Side-chain changes in a minibinder against a gp53-like domain

The target is a gp53-like domain-containing protein from Enterobacteriaceae.

Target sequence: MSFFSSNMSTNGYSKLPGGLIIQWGWFAVDTTNGVVSNKYVNLPIAMPTALLSVIAMFSTQDPSVRYVGFNTALTSRSQVNFTYVTPTTNSIFFIVMGC

Starting binder sequence: SRKQRKFQAINQLILSSRSAREAKRKLRRLRRELGLDSAPVKRAADRFVDIYFEMVKNPGLFLNPRSMRRLQEANQGVHDAVMAAQ

In silico complex, binder last:
Amino acid sequence: MSFFSSNMSTNGYSKLPGGLIIQWGWFAVDTTNGVVSNKYVNLPIAMPTALLSVIAMFSTQDPSVRYVGFNTALTSRSQVNFTYVTPTTNSIFFIVMGC
Amino acid sequence: SRKQRKFQAINQLILSSRSAREAKRKLRRLRRELGLDSAPVKRAADRFVDIYFEMVKNPGLFLNPRSMRRLQEANQGVHDAVMAAQ
Repeated sequence: MSFFSSNMSTNGYSKLPGGLIIQWGWFAVDTTNGVVSNKYVNLPIAMPTALLSVIAMFSTQDPSVRYVGFNTALTSRSQVNFTYVTPTTNSIFFIVMGC
Repeated sequence: SRKQRKFQAINQLILSSRSAREAKRKLRRLRRELGLDSAPVKRAADRFVDIYFEMVKNPGLFLNPRSMRRLQEANQGVHDAVMAAQ
């Protein structure tokens, strides 16, 4: 089985019972030099009805002065507007839930 | 980095599994393949699996801020264990 060779870096989703959908992924960001920056990130699929919850984190061994959130007013069923501060190039992992 | 990709592979395996039992079975194999066959990674991954599938079985928990924080902290735990591994 080579499940992992085709999926190790792939953003993806899973449809759960009751119409719930979990989506996950990863994206790179550049230094923000002390200023809040943002990035639109497309979800693997559009949520049919609503995006309900977002969690995200930087991939870092030193979390100081690194913050990630999202802008609800600029976020839609198909796209999250992540907001962040980082002193270096880094990666953000996310998990979203919706229906 | 290579460790970031290992974390992503673990994350994807768990989130694409249909049950905690399936996730844990597949994780045992994946962790060996990734060179992450250590107790700290196993404990962190198993904890995230248990929390995630508890919420899958009771989906209202995905709307509860305390439950989402617990899930996020467990996922961070997996990441931290992977980054700390040899």

Every structure and every effect on binding described here is predicted by computation, not measured.

The first variant combines F62Y, Q72Y and N75L, and ranks far lower than the starting design. Binder residue 62 trades target I22 for L20 and L52, and residue 72 loses its packing on target I55 and its hydrogen bond to the A56 backbone. The new Y72 and L75 both rest on target M57, which binder F7 no longer reaches. Crowding there may contribute, but no single mutation can be blamed.

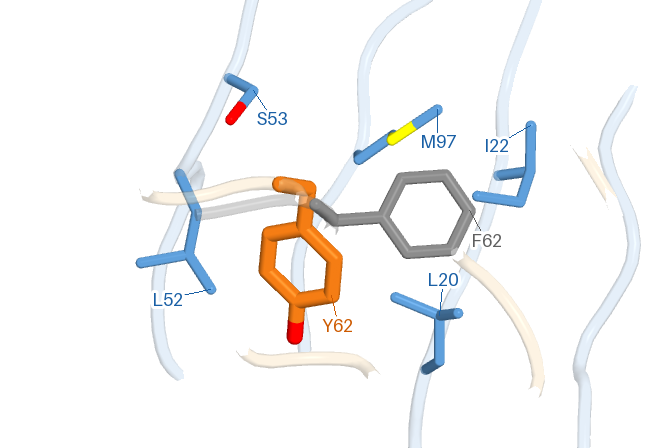
F62Y beside target I22, L52 and M97, with the old side chain gray, the new one orange and target residues blue. The close-ups each come from a single predicted structure, whose polar contacts are dashed; a bond that most other predictions lack is treated as absent in the text.

With Y52I and N75D, the modelled interface deteriorates sharply, and the binder cannot be placed reliably. In the parent sequence, Y52 lies against target I22, and N75 grazes target M57 and I95. Shortening the first or putting a charge near these nonpolar residues could each be costly.

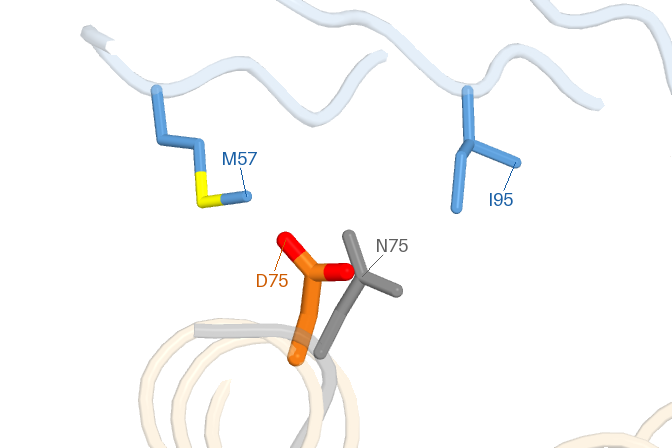
N75D, overlaid on the parent's pose, near target M57 and I95.

The pair R5E and N11M, in helix 1, is predicted to stabilize the complex and joins the parent sequence. Binder N11 only brushes target I95, whereas M11 packs against target F93. Binder F48, V56 and N75 also gain packing on target I95, L20 and F93, respectively. Residue 5 merely loses a marginal contact with target M8, so the nonpolar methionine is the likelier contributor, although the two are not tested apart.

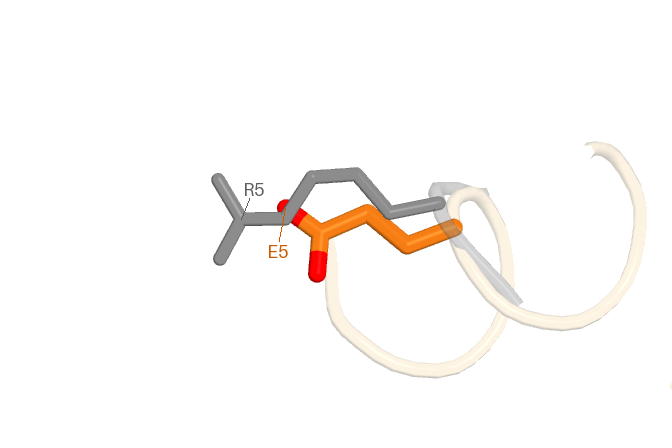
R5E, with no target residue near enough to be drawn.

A variant carrying L63I and N75Q ranks lower. Binder I63 still meets target L52, and Q75 reaches target M57 as well as F93, but the packing made by binder F48 and V56 disappears. Those losses, or a polar amide in nonpolar surroundings, may outweigh the added contact.

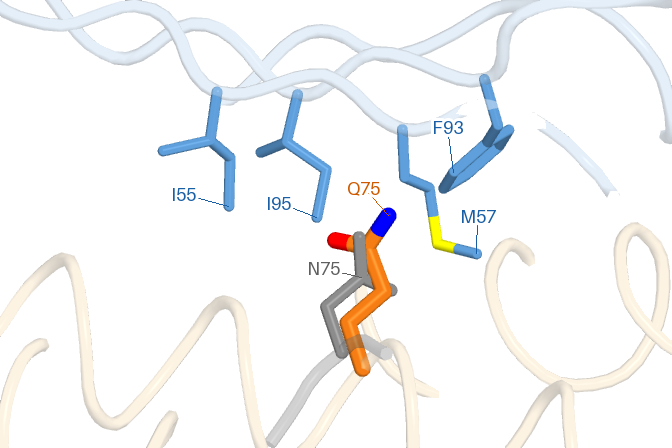
N75Q among target I55, M57, F93 and I95.

On its own, F7I is predicted to destabilize the complex. The binder's phenylalanine spans target M57 and F93, while isoleucine holds no lasting contact. Other contacts rearrange, but the simplest reading is that the shorter, branched side chain cannot replace the ring.

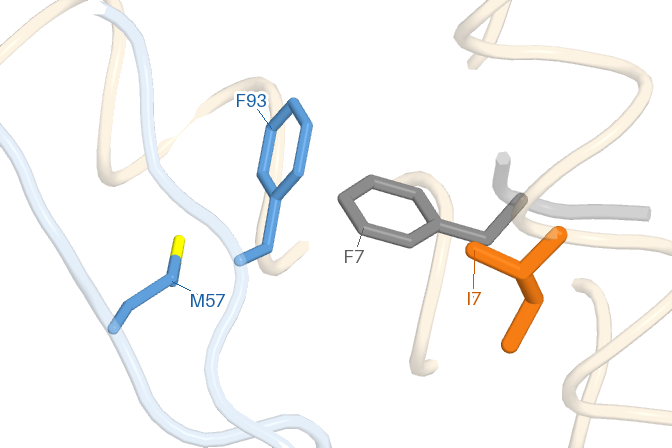
F7I beside target M57 and F93.

Together, R18M and Q72N make the modelled interface deteriorate greatly. M18, in a binder loop, only skims target K15 and L16. In helix 5, N72 stays against target I55 but loses the hydrogen bond to the A56 backbone, plausibly because asparagine is one methylene shorter than glutamine.

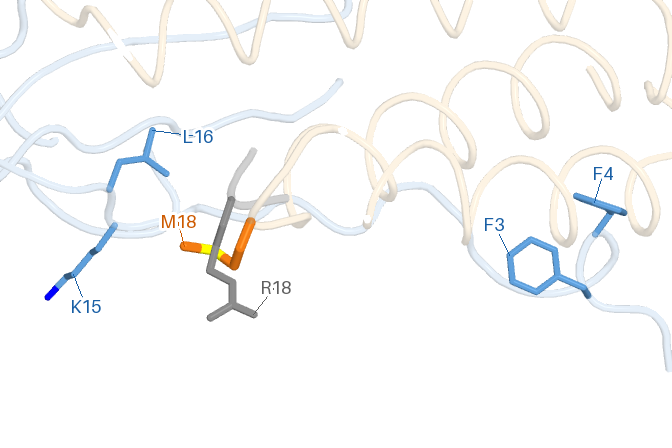
R18M near target K15 and L16.

The single mutation M11F ranks far lower. The parent's methionine lies against target F93, but with phenylalanine no dependable binding arrangement emerges. A rigid ring probably fits poorly where a flexible chain can adapt.

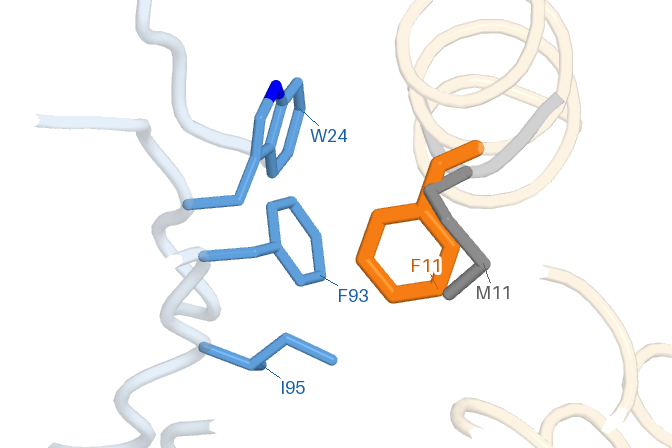
M11F with target W24, F93 and I95.

When N75L is made alone, the modelled interface improves, and the mutation is carried forward. This helix 5 leucine keeps target F93 and adds M57, although binder F7, F48 and Q72 each lose some packing. Glutamine reaches the same target pair in a lower-ranking variant, suggesting that nonpolar character matters more than reach. The first variant's decline thus probably stems from its tyrosines or its different background.

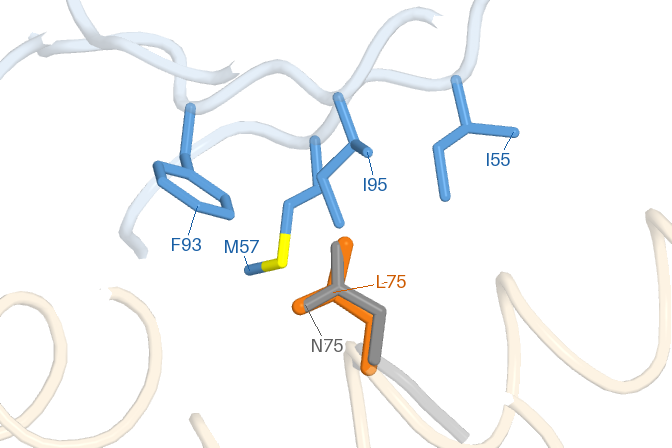
N75L among target I55, M57, F93 and I95.

Combining Q4L, L15E and D80L is predicted to destabilize the complex severely, leaving the binder's position uncertain. In the parent sequence, Q4 hydrogen-bonds to target S59, L15 sits on target W24 and I95, and D80 has no persistent partner. A carboxylate on that hydrophobic patch makes L15E the leading suspect.

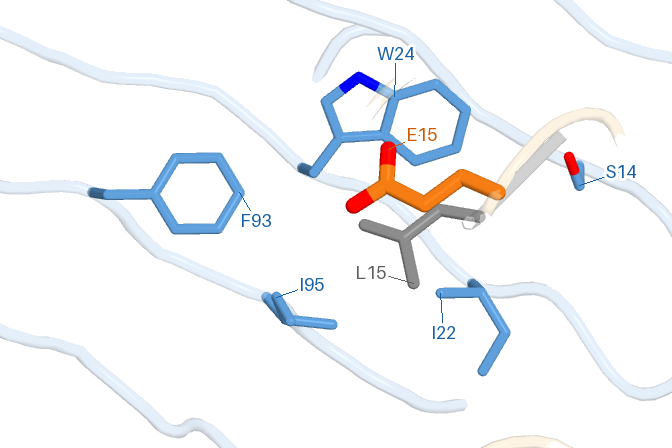
L15E, overlaid on the parent's pose, near target S14, W24 and I95.

The variant with L15I, Y52H and H79Q ranks much lower. Binder I15 retains target W24 and I95 but loses a backbone hydrogen bond to S14, and binder H52 hardly reaches target I22. Binder residue 79 keeps target M57, gives up S59 and T60, and bonds instead to the F58 backbone. Reduced packing at several sites may add up.

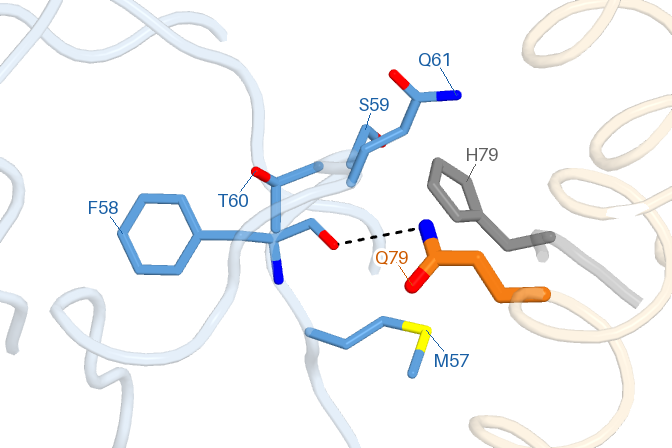
H79Q along target M57 through Q61.

Q4E leaves the ranking essentially unchanged and is not retained. Either side chain packs and hydrogen-bonds at target S59, so this polar loop site appears to tolerate a negative charge.

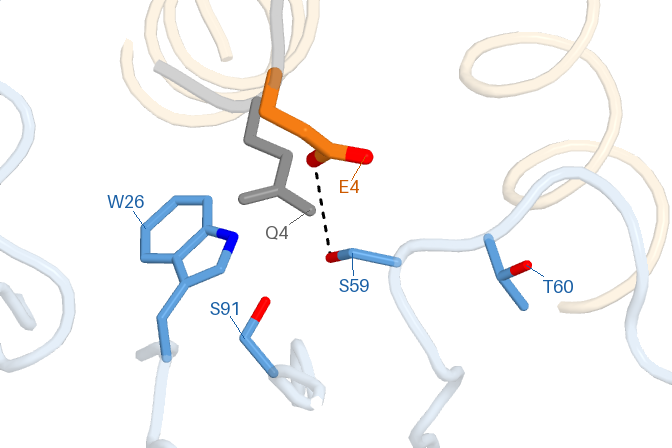
Q4E near target W26, S59 and S91.

With A84M, the modelled interface holds about level, and the parent sequence stands. The alanine near the end of helix 5 has no regular partner, and methionine only grazes target Q61, probably burying too little surface to matter.

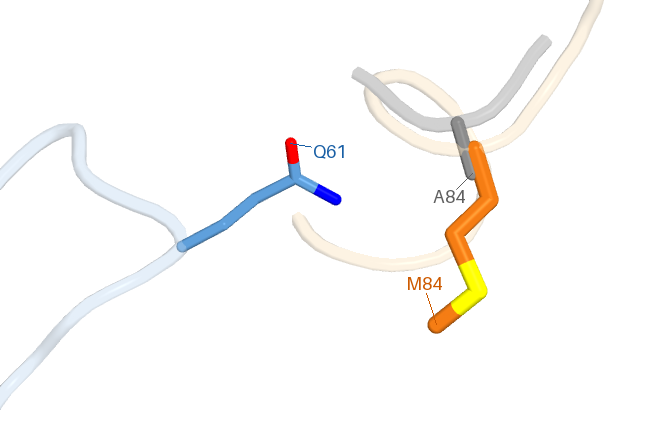
A84M beside target Q61.

Introducing Q8M, H79F and D80N improves the modelled interface, and all three enter the parent sequence. Binder residue 8 keeps target W26 and adds F93, in keeping with methionine's suitability for aromatic surfaces. Binder F79 gives up histidine's hydrogen bond to the target T60 backbone but extends its packing from M57, S59 and T60 to Q61. Binder Q76 now bonds to that backbone, F7 regains target M57, and N80 makes only glancing contacts. Broader packing is a reasonable explanation, though the credit cannot be divided.

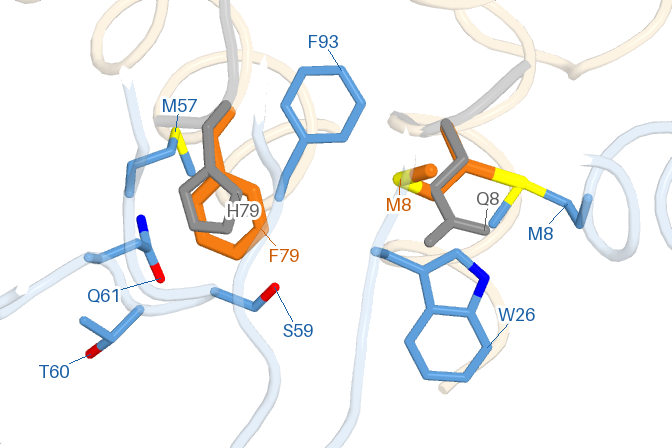
H79F and Q8M with target W26, M57, S59, T60, Q61 and F93.

F62Q, L75K and N80Q together rank far lower, with no trustworthy placement of the binder. The parent's F62 covers target L20 and M97, and its L75 covers target M57 and F93. An amide and a charge at these hydrophobic sites would probably be costly to strip of water.

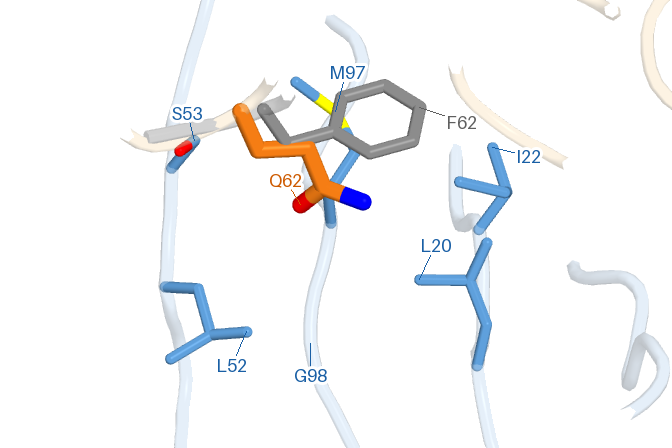
F62Q, overlaid on the parent's pose, near target L20, S53 and M97.

Q4T with L34D is predicted to leave the stability of the complex about the same, and neither is kept. Binder T4 loses glutamine's hydrogen bonds to target S59 and S91, which suggests that they contribute little. Residue 34, in helix 2, has no sustained target contact in either form.

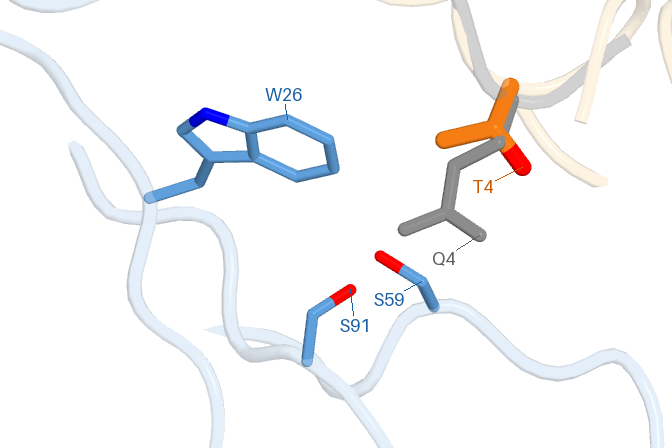
Q4T near target W26, S59 and S91.

The mutation M11Y is predicted to destabilize the complex strongly. Tyrosine touches target W24 and I95 in addition to F93, but the binder shifts: its Q12 leaves target W24, and its L15 leaves both W24 and I95. As with phenylalanine, the ring seems too bulky, here gaining contacts at its neighbors' expense.

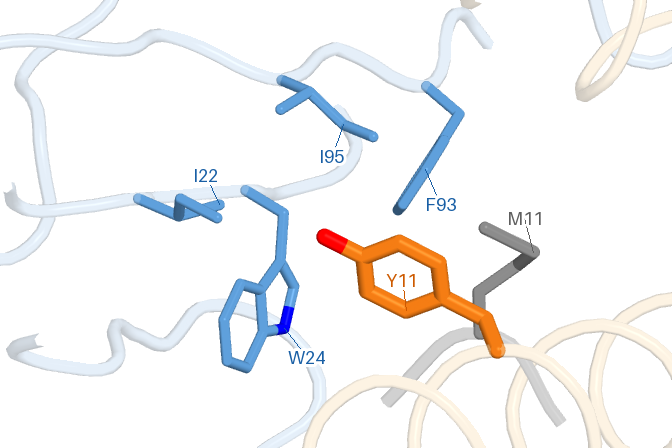
M11Y among target I22, W24, F93 and I95.

L30T ranks about level with the parent sequence and is not adopted. This helix 2 residue loses only a faint, apparently dispensable contact with target F4.

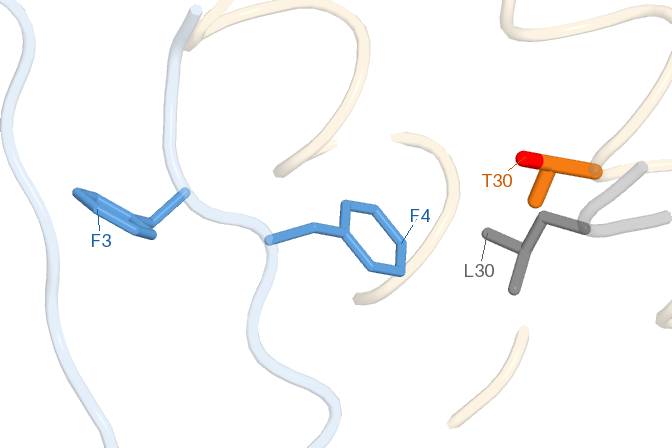
L30T near target F3 and F4.

With Q4K, E5K and L15V, the modelled interface deteriorates markedly. Binder K4 rests on target W26 and S59 without glutamine's hydrogen bonds, K5 has no stable partner, and V15 keeps target W24 but loses I95. Since threonine at binder position 4 also drops those bonds with little effect, the shortened residue 15 or the added positive charge is the likelier cause.

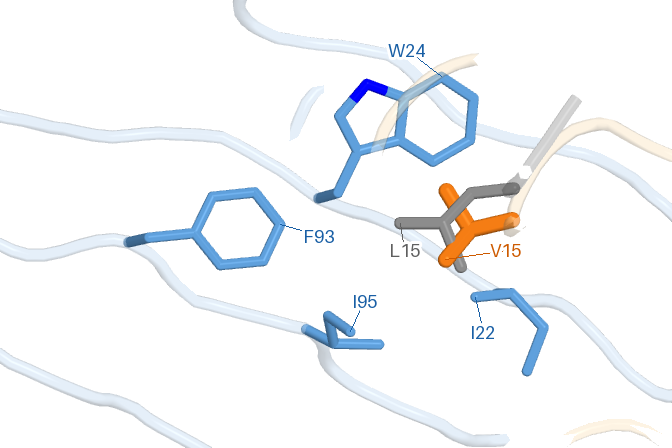
L15V among target I22, W24, F93 and I95.

The best design overall carries R5E, Q8M, N11M, N75L, H79F and D80N. It ranks far higher than the starting design, and its interface is predicted with confidence.

Final binder sequence: SRKQEKFMAIMQLILSSRSAREAKRKLRRLRRELGLDSAPVKRAADRFVDIYFEMVKNPGLFLNPRSMRRLQEALQGVFNAVMAAQ

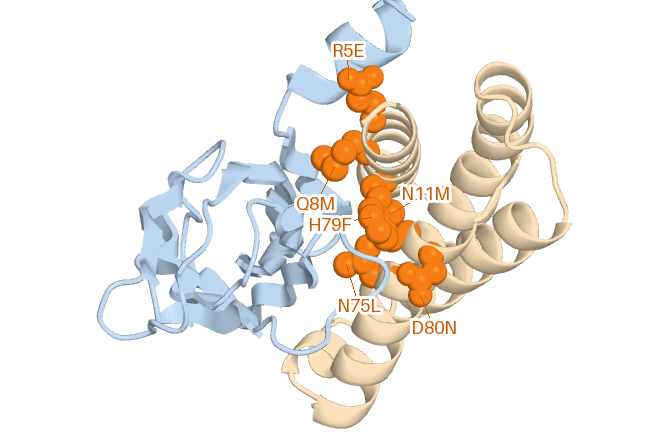
The whole final complex, with the target pale blue, the binder pale orange and side chains that differ from the start as orange spheres.

The predictions favor a binder that covers the target's hydrophobic strands with well-fitted nonpolar side chains. In binder helix 1, that means phenylalanine at 7 against target M57 and F93, flexible methionine at 11 against F93, and leucine at 15 against W24 and I95. In helix 5, it means leucine at 75 against target M57 and F93. Methionine at binder position 8 and phenylalanine at 79 are favored as part of a combined change. Combined mutations also support keeping binder Y52 on target I22, binder F62 on target L20 and M97, and binder Q72 bonded to the target A56 backbone.

The predictions disfavor aromatic rings at binder position 11 and a shorter, branched side chain at 7. Less directly, they disfavor charges at 15 and 75, valine or isoleucine at 15, and added polarity at 62. The changes tried at peripheral binder positions 4, 30, 34 and 84 bring no predicted gain.